# Side-chain swaps in a minibinder against Pantoea deleyi TssJ

The binder covered a surface of TssJ built mainly from β-strands, bordered by loops and short stretches of helix. This target is a type VI secretion system lipoprotein from Pantoea deleyi, and the starting design was a 66-residue minibinder.

Target sequence: MLDANADEGQTPLATMVQVYQLRDRQKVDAADYQKLLRDADNTLKEDIVVSKSLLVMPRGSVTLNMPMNEEAKFVAVVGLFNRPDIKNNTWKLVLSRDDLDPDKPRTIQLNSTGLTLVPVKE

Starting binder: MILINIFDGRSKRSVRLSYEPDGDVLRFRYVDDNGNTGRAAMDAAPSDPRYIAFRRFLREDPPELQ

This is the structural model for those sequences.
């Protein structure tokens, strides 16, 4: 149909995503976006067990397949958006160990301001 | 084991990546699994935490560079 001018006026944006395996979710739940963006180590402190940086290209996808550390109880997915959705705080998403099934991968949809967890069908 | 798919619209994977800072913008060129080239950008000067996160990504999963 049309493809000619999809990128003519504007280069699509790639997004950095940080994934944290956490002992506890209270600090990330309370975290301010700018504070977490500027200094995650001081914002989350001893809660961080493992961290991983991901680059997601526009219209692209990334599969993260890594072991969950025994000390971790939660996984936080944080998009480092230029214009994060601060009103609903969808720039971050926290999953418990119980939300994660090694045989049923979860899908998170990323847009320009935030993250959406795709519901699981039983 | 953590299995998380993260996508912005549809499934696609970069095979090769080159990048170039351009002022306050980091520009990317990439080749996907089908051999198609793509372009992307990130509004991040070198001192920006997003750029710092990108350098961390490069250390953790070095892509095939041009």

The binder's first strand paired with target strands around Val62 and Ile108, and its fourth with the target's Pro12 and Ala14. Its third strand and helix covered the target's Met16, Leu55 and Met57. All structures and binding effects described here were computed rather than measured. Each variant was compared with the parent sequence, the best design so far, and its swaps were carried forward only if it replaced that parent.

## Tyrosine in place of Phe28 and Met42, glutamate in place of Asp61

The Tyr28/Tyr42/Glu61 variant was predicted to bind far worse and was dropped. In the parent sequence, Phe28 on the third strand had rested on the target's Ala14, Leu55 and Met57, and Met42 on the fourth against target Met16. The loop residue Asp61 had formed a salt bridge with target Lys52. No reliable pose emerged. Tyrosine hydroxyls may suit this nonpolar patch poorly, but no swap was tested alone.

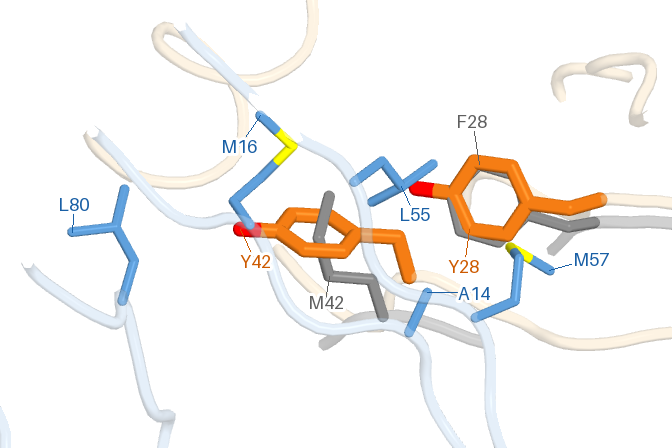
Tyrosine in place of Phe28 and Met42 near target Ala14, Met16, Leu55 and Met57, with old side chains gray, new ones orange and target residues blue. Dashes in these pictures mark polar contacts in a single prediction; the discussion ignores those that don't recur across predictions.

## Lysine in place of Asp43, tyrosine in place of Arg50

Lys43 with Tyr50 was a probable large impairment in the model. On the fourth strand, Lys43 only grazed the target's Asn82, against which aspartate had packed, and binder Ile6 lost target Leu110. In the helix, Tyr50 kept arginine's contacts with the target's Leu37, Leu80 and Phe81 backbone. These modest changes did not explain so large a decline.

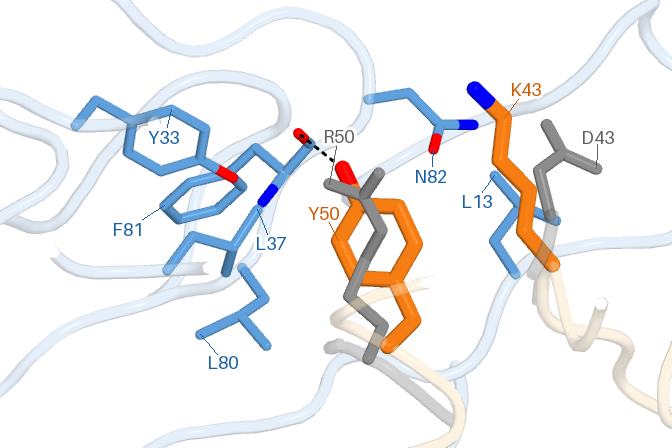
Tyrosine in place of Arg50 and lysine in place of Asp43, with target Leu37, Leu80, Phe81 and Asn82.

## Aspartate in place of Ala41, arginine in place of Glu60, serine in place of Asp61

Per the model, these swaps probably lowered affinity. Asp41 preserved the fourth strand's backbone pairing and added packing on target Thr11. At the end of the helix, however, Arg60 and Ser61 gave up both acidic residues' contacts with target Lys52, along with a hydrogen bond to the target's Ser53 backbone. Placing a positive charge near that lysine plausibly added to the cost.

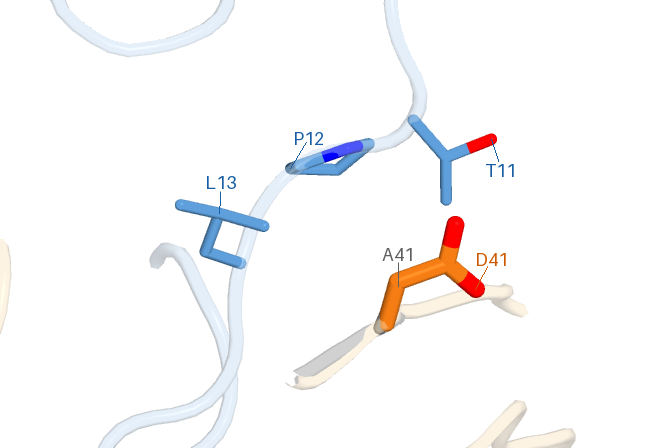
Aspartate in place of Ala41, beside target Thr11, Pro12 and Leu13.

## Lysine in place of Phe7, arginine in place of Ala41

The Lys7/Arg41 variant was predicted to bind better and became the parent sequence. Arg41 retained alanine's backbone bonds, while its long side chain lay against the target's Thr11 and Leu13 and it bonded to the Thr11 backbone. Phe7 had paired with the target's Ile108 and Leu110, whereas Lys7 merely brushed target Met66, suggesting that the first strand had repositioned. Arg41 offered the more visible explanation, although neither swap was isolated.

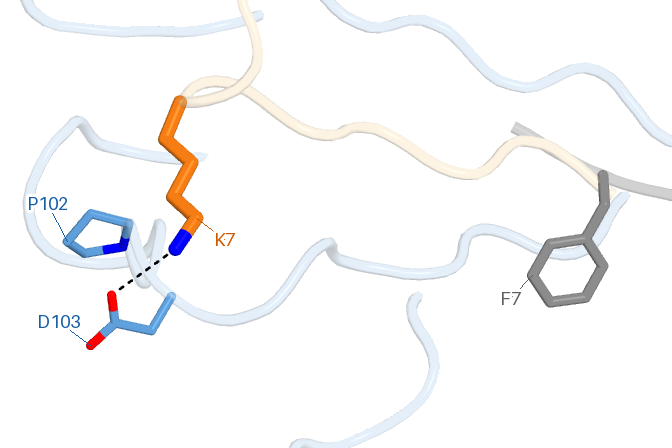
Lysine in place of Phe7 near target Pro102 and Asp103, with the old binder laid onto the new pose.

## Alanine in place of Arg13, arginine in place of Leu17, aspartate in place of Glu60

Ala13, Arg17 and Asp60 together were a probable impairment in the model. Arg13, in a loop, and Leu17, on the second strand, had touched the target only lightly, and their replacements did no more. Asp60 lost glutamate's hold on the target's Lys52 and Ser53. Since the charge was conserved, the shorter side chain may simply have lacked the reach.

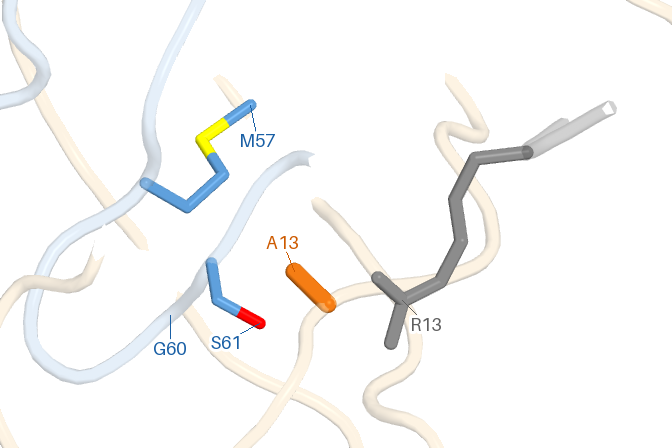
Alanine in place of Arg13 near target Gly60 and Ser61, with the old binder laid onto the new pose.

## Glutamate in place of Asn5, isoleucine in place of Leu17, phenylalanine in place of Tyr30

Per the model, these swaps probably did not alter affinity. Position 5 exchanged backbone pairing with target Leu64 for pairing with target Arg106 and Ile108. Ile17 settled against target Met57, and Phe30 on the third strand kept that same contact while adding target Pro58. The tyrosine hydroxyl therefore seemed dispensable.

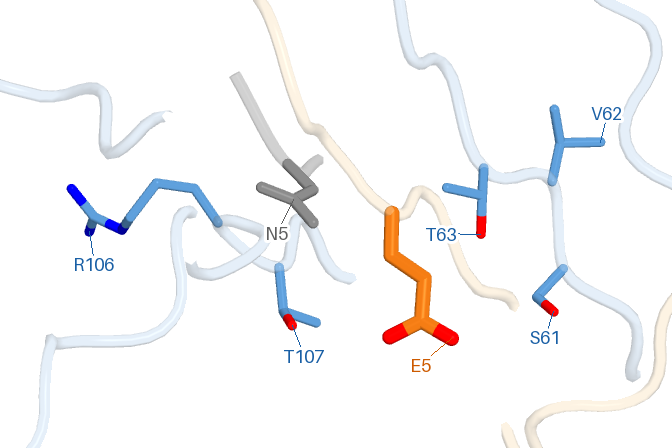
Glutamate in place of Asn5 near target Thr63, Arg106 and Thr107, with the old binder laid onto the new pose.

## Glycine in place of Asp43, aspartate in place of Glu60

The Gly43/Asp60 variant was predicted to bind worse and was dropped. Gly43 lost the backbone hydrogen bond to target Asn82, and Asp60 again failed to engage the target's Lys52 and Ser53. Nearby, binder Arg56 lost its bond to target Ser51. The repeated loss supported a need for glutamate's length, though glycine's flexibility may also have mattered.

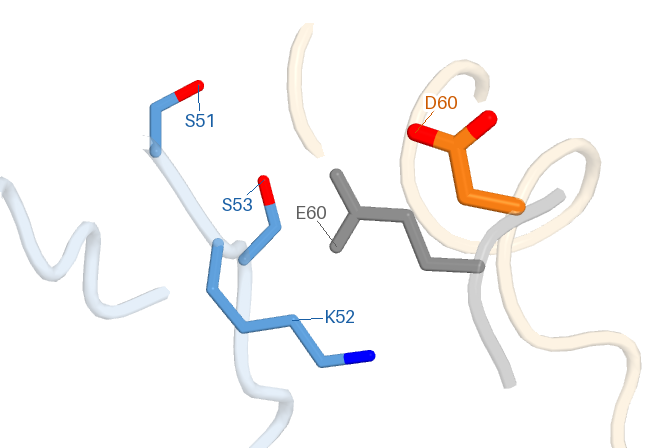
Aspartate in place of Glu60, beside target Ser51, Lys52 and Ser53.

## Glutamate in place of Leu3, aspartate in place of Arg13

Glu3 with Asp13 was a probable wash in the model. On the first strand, Leu3 had paired with target Val62 and touched target Thr107, whereas Glu3 lay against target Pro105. Asp13 lost only marginal contacts with the target's Ser61 and Val62. Neither original side chain appeared essential in this pose.

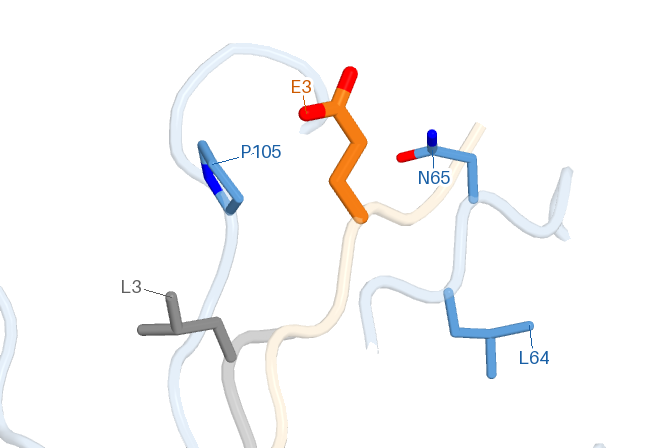
Glutamate in place of Leu3 near target Leu64, Asn65 and Pro105, with the old binder laid onto the new pose.

## Leucine in place of Asn5 and Arg41, methionine in place of Phe28

Per the model, these swaps probably lowered affinity. Leu5 packed against target Leu64, but Met28 only skimmed the target's Ala14 and Leu55 and lost Met57, suggesting that a flexible chain filled this site less well than a ring. Leu41 kept the backbone pairing but gave up arginine's hydrogen bond to target Thr11 and its packing on target Leu13.

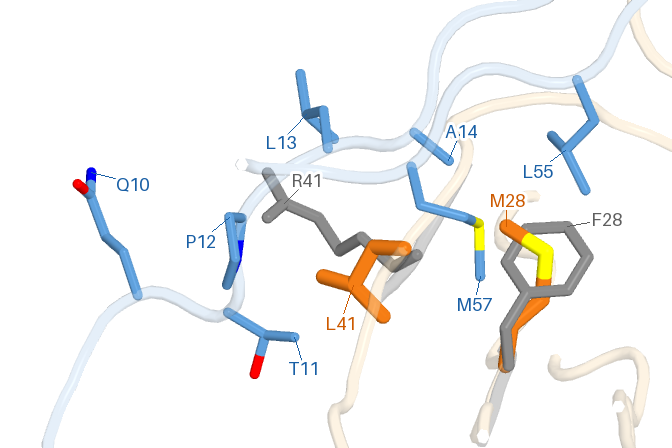
Leucine in place of Arg41 and methionine in place of Phe28, with target Thr11, Leu13, Ala14, Leu55 and Met57.

## Threonine in place of Ile2, leucine in place of Asn5 and Ile6

The Thr2/Leu5/Leu6 variant brought no predicted gain or loss. Thr2 surrendered isoleucine's packing on the target's Val56 and Leu110 but paired with the backbone of target Gly60 and Val62. Leu5 packed on target Leu64 and Ile108, and the previously peripheral position 6 paired with target Leu64 and Met66. Gains and losses along the first strand may have cancelled.

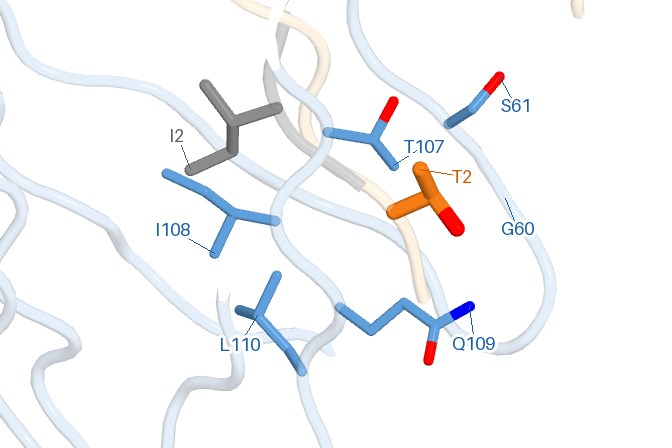
Threonine in place of Ile2 near target Gly60, Ser61 and Leu110, with the old binder laid onto the new pose.

## Glutamine in place of Arg10, tyrosine in place of Arg50

Gln10 with Tyr50 was a probable large impairment in the model. The loop swap removed only a faint contact with target Asn65. Tyr50 added contacts, including a hydrogen bond to target Tyr33, but lost arginine's bond to the target's Leu80 backbone, and binder Asp43 lost its bond to target Asn82. Both Tyr50 variants had now fared very poorly, hinting that arginine's charge or flexibility mattered more than extra packing.

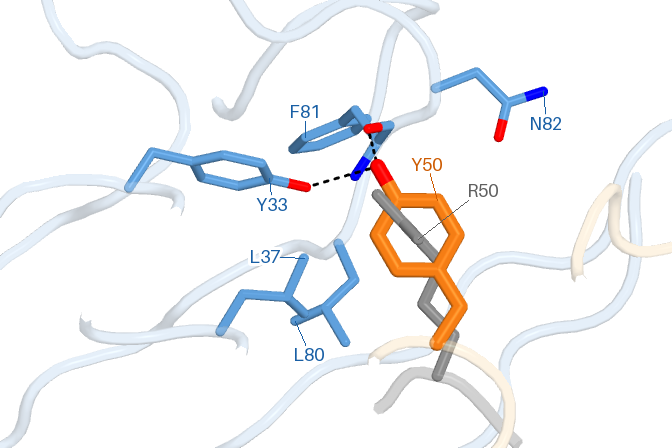
Tyrosine in place of Arg50, among target Tyr33, Leu37, Leu80, Phe81 and Asn82.

## Alanine in place of Arg10 and Tyr30

Per the model, these swaps probably lowered affinity. Position 10 remained peripheral, while Ala30 scarcely reached target Met57, which the tyrosine ring had covered. Binder Pro49 also lost target Arg38. Given the earlier tolerance of phenylalanine, the missing ring was the likelier cause.

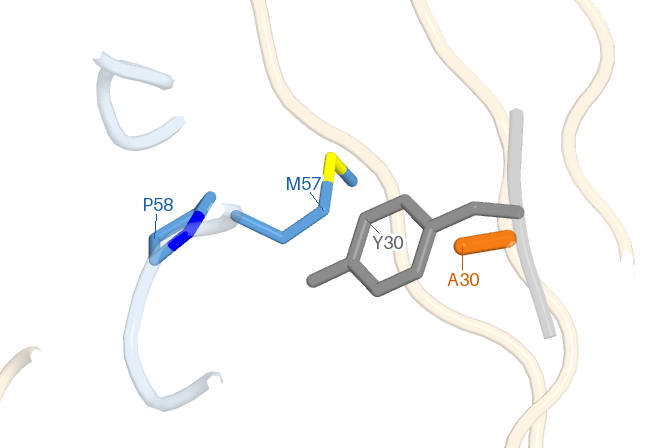
Alanine in place of Tyr30, beside target Met57 and Pro58.

## Tyrosine in place of Phe28, leucine in place of Arg41 and Glu60

The Tyr28/Leu41/Leu60 variant was predicted to bind far worse and was dropped. It yielded no trustworthy pose, like the earlier Tyr28 variant. A hydroxyl may again have been unwelcome near target Leu55 and Met57, but the leucines also removed polar side chains that had faced target Thr11 and Lys52.

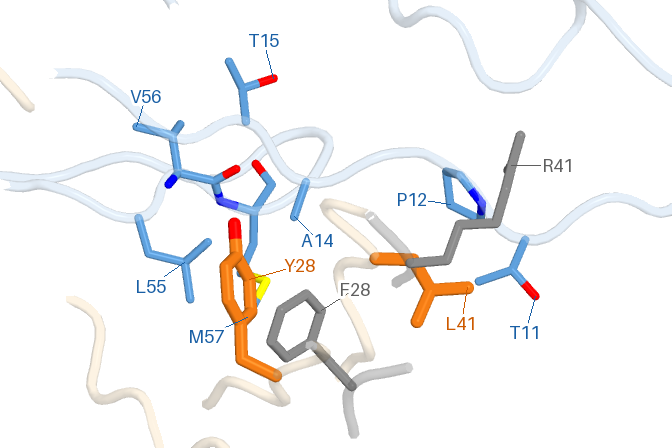
Leucine in place of Arg41 and tyrosine in place of Phe28 near target Thr11, Ala14, Leu55 and Met57, with the variant laid onto the earlier pose.

## Threonine in place of Ile4, leucine in place of Asn5, serine in place of Lys12

Thr4, Leu5 and Ser12 together were a probable improvement in the model and gave the new parent sequence. The pose shifted. Where Ile4 had made only glancing contacts, Thr4 hydrogen-bonded to target Thr63 and paired with target Arg106 and Ile108. Position 5, formerly limited to backbone pairing, now set leucine among the target's nonpolar Val17, Leu54, Val56 and Leu110. In the loop, Ser12 paired with target Ser61, whereas lysine had made no lasting contact.

Binder Met1 also gained the target's Gln21, Met66 and Val75. Because Leu5 had brought no net benefit in earlier combinations, its value seemed to depend on this strand alignment.

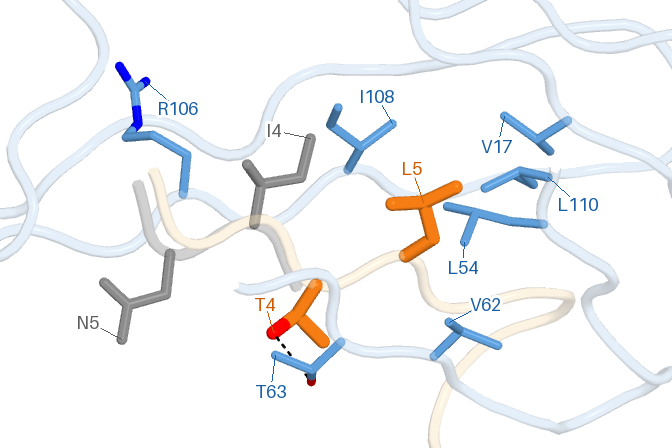
Leucine in place of Asn5 and threonine in place of Ile4 near target Val17, Leu54, Thr63 and Leu110, with the old binder laid onto the new pose.

## Asparagine in place of Lys7, lysine in place of Met42 and Glu60

Per the model, these swaps probably lowered affinity sharply, and the pose moved. In the parent sequence, Lys7 had stretched across the target's Ala14, Thr15, Val56, Pro58 and Leu110. Of these, the shorter Asn7 kept only Val56, though it added hydrogen bonds to the target's backbone. Lys42 lost target Met16, and Lys60 lost target Lys52 and Ser53. Positive charge plausibly suited neither the nonpolar site nor the basic one.

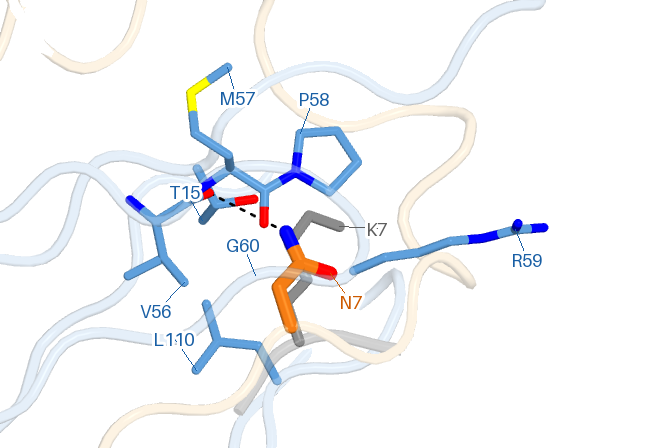
Asparagine in place of Lys7, among target Thr15, Val56, Met57, Pro58 and Leu110.

## Glutamate in place of Asp8, lysine in place of Arg27, proline in place of Phe54

The Glu8/Lys27/Pro54 variant was predicted to bind far worse and was dropped, with no dependable pose. Asp8, in a loop, had contacted the target's Arg59 and Leu110, and Arg27 on the third strand had formed a salt bridge with target Glu8. Both swaps conserved charge. Proline was the stronger suspect, since it could disrupt the helix and removed a ring that had covered target Met16 and Leu55.

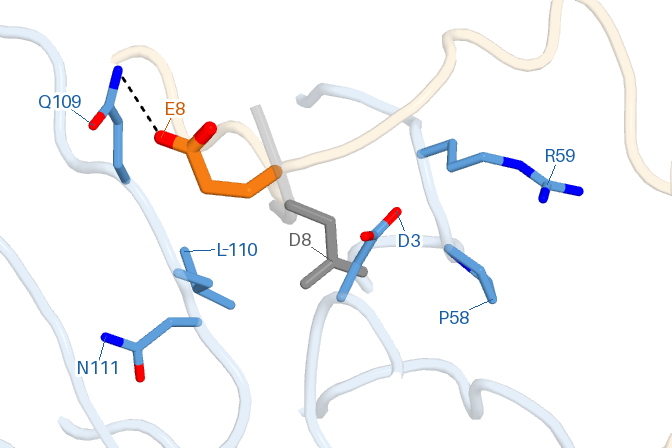
Glutamate in place of Asp8, near target Arg59, Leu110 and Asn111.

## The resulting design and the preferences of TssJ

The best design carried Thr4, Leu5, Lys7, Ser12 and Arg41. It was predicted to bind better than the starting design, with a confidently modelled interface.

Final binder: MILTLIKDGRSSRSVRLSYEPDGDVLRFRYVDDNGNTGRARMDAAPSDPRYIAFRRFLREDPPELQ

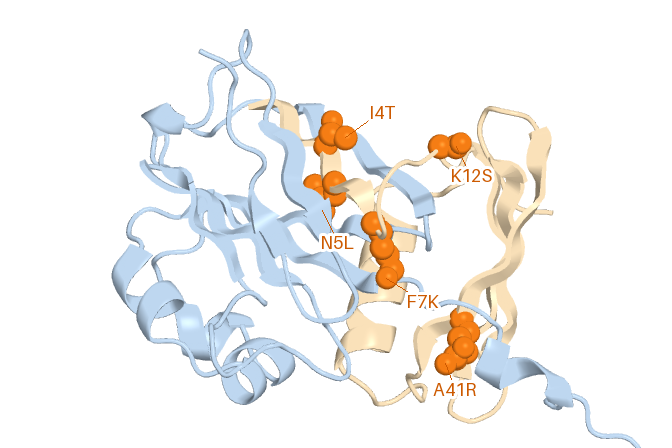
The final complex, with the target pale blue, the binder pale orange and side chains that differ from the start shown as orange spheres.

Because swaps were always combined, preferences at single positions remain inferences. The predictions favored a first strand paired with target strands on both sides, with threonine at position 4 beside target Thr63, leucine at 5 in the nonpolar pocket, and a long side chain at 7. They also favored nonpolar cover for the target's Met16, Leu55 and Met57, supplied by binder Phe28, Met42, Phe54 and Phe57 and an aromatic ring at 30.

Around that core, the predictions favored binder Arg41 beside target Thr11, Arg50 against the backbone near target Phe81, and Glu60 and Asp61 facing target Lys52. Swaps to avoid, on the same computed evidence, were tyrosine at 28 or 50, methionine at 28, alanine at 30, polar or charged groups at 42, proline within the helix, and a shorter, nonpolar or positive side chain at 60.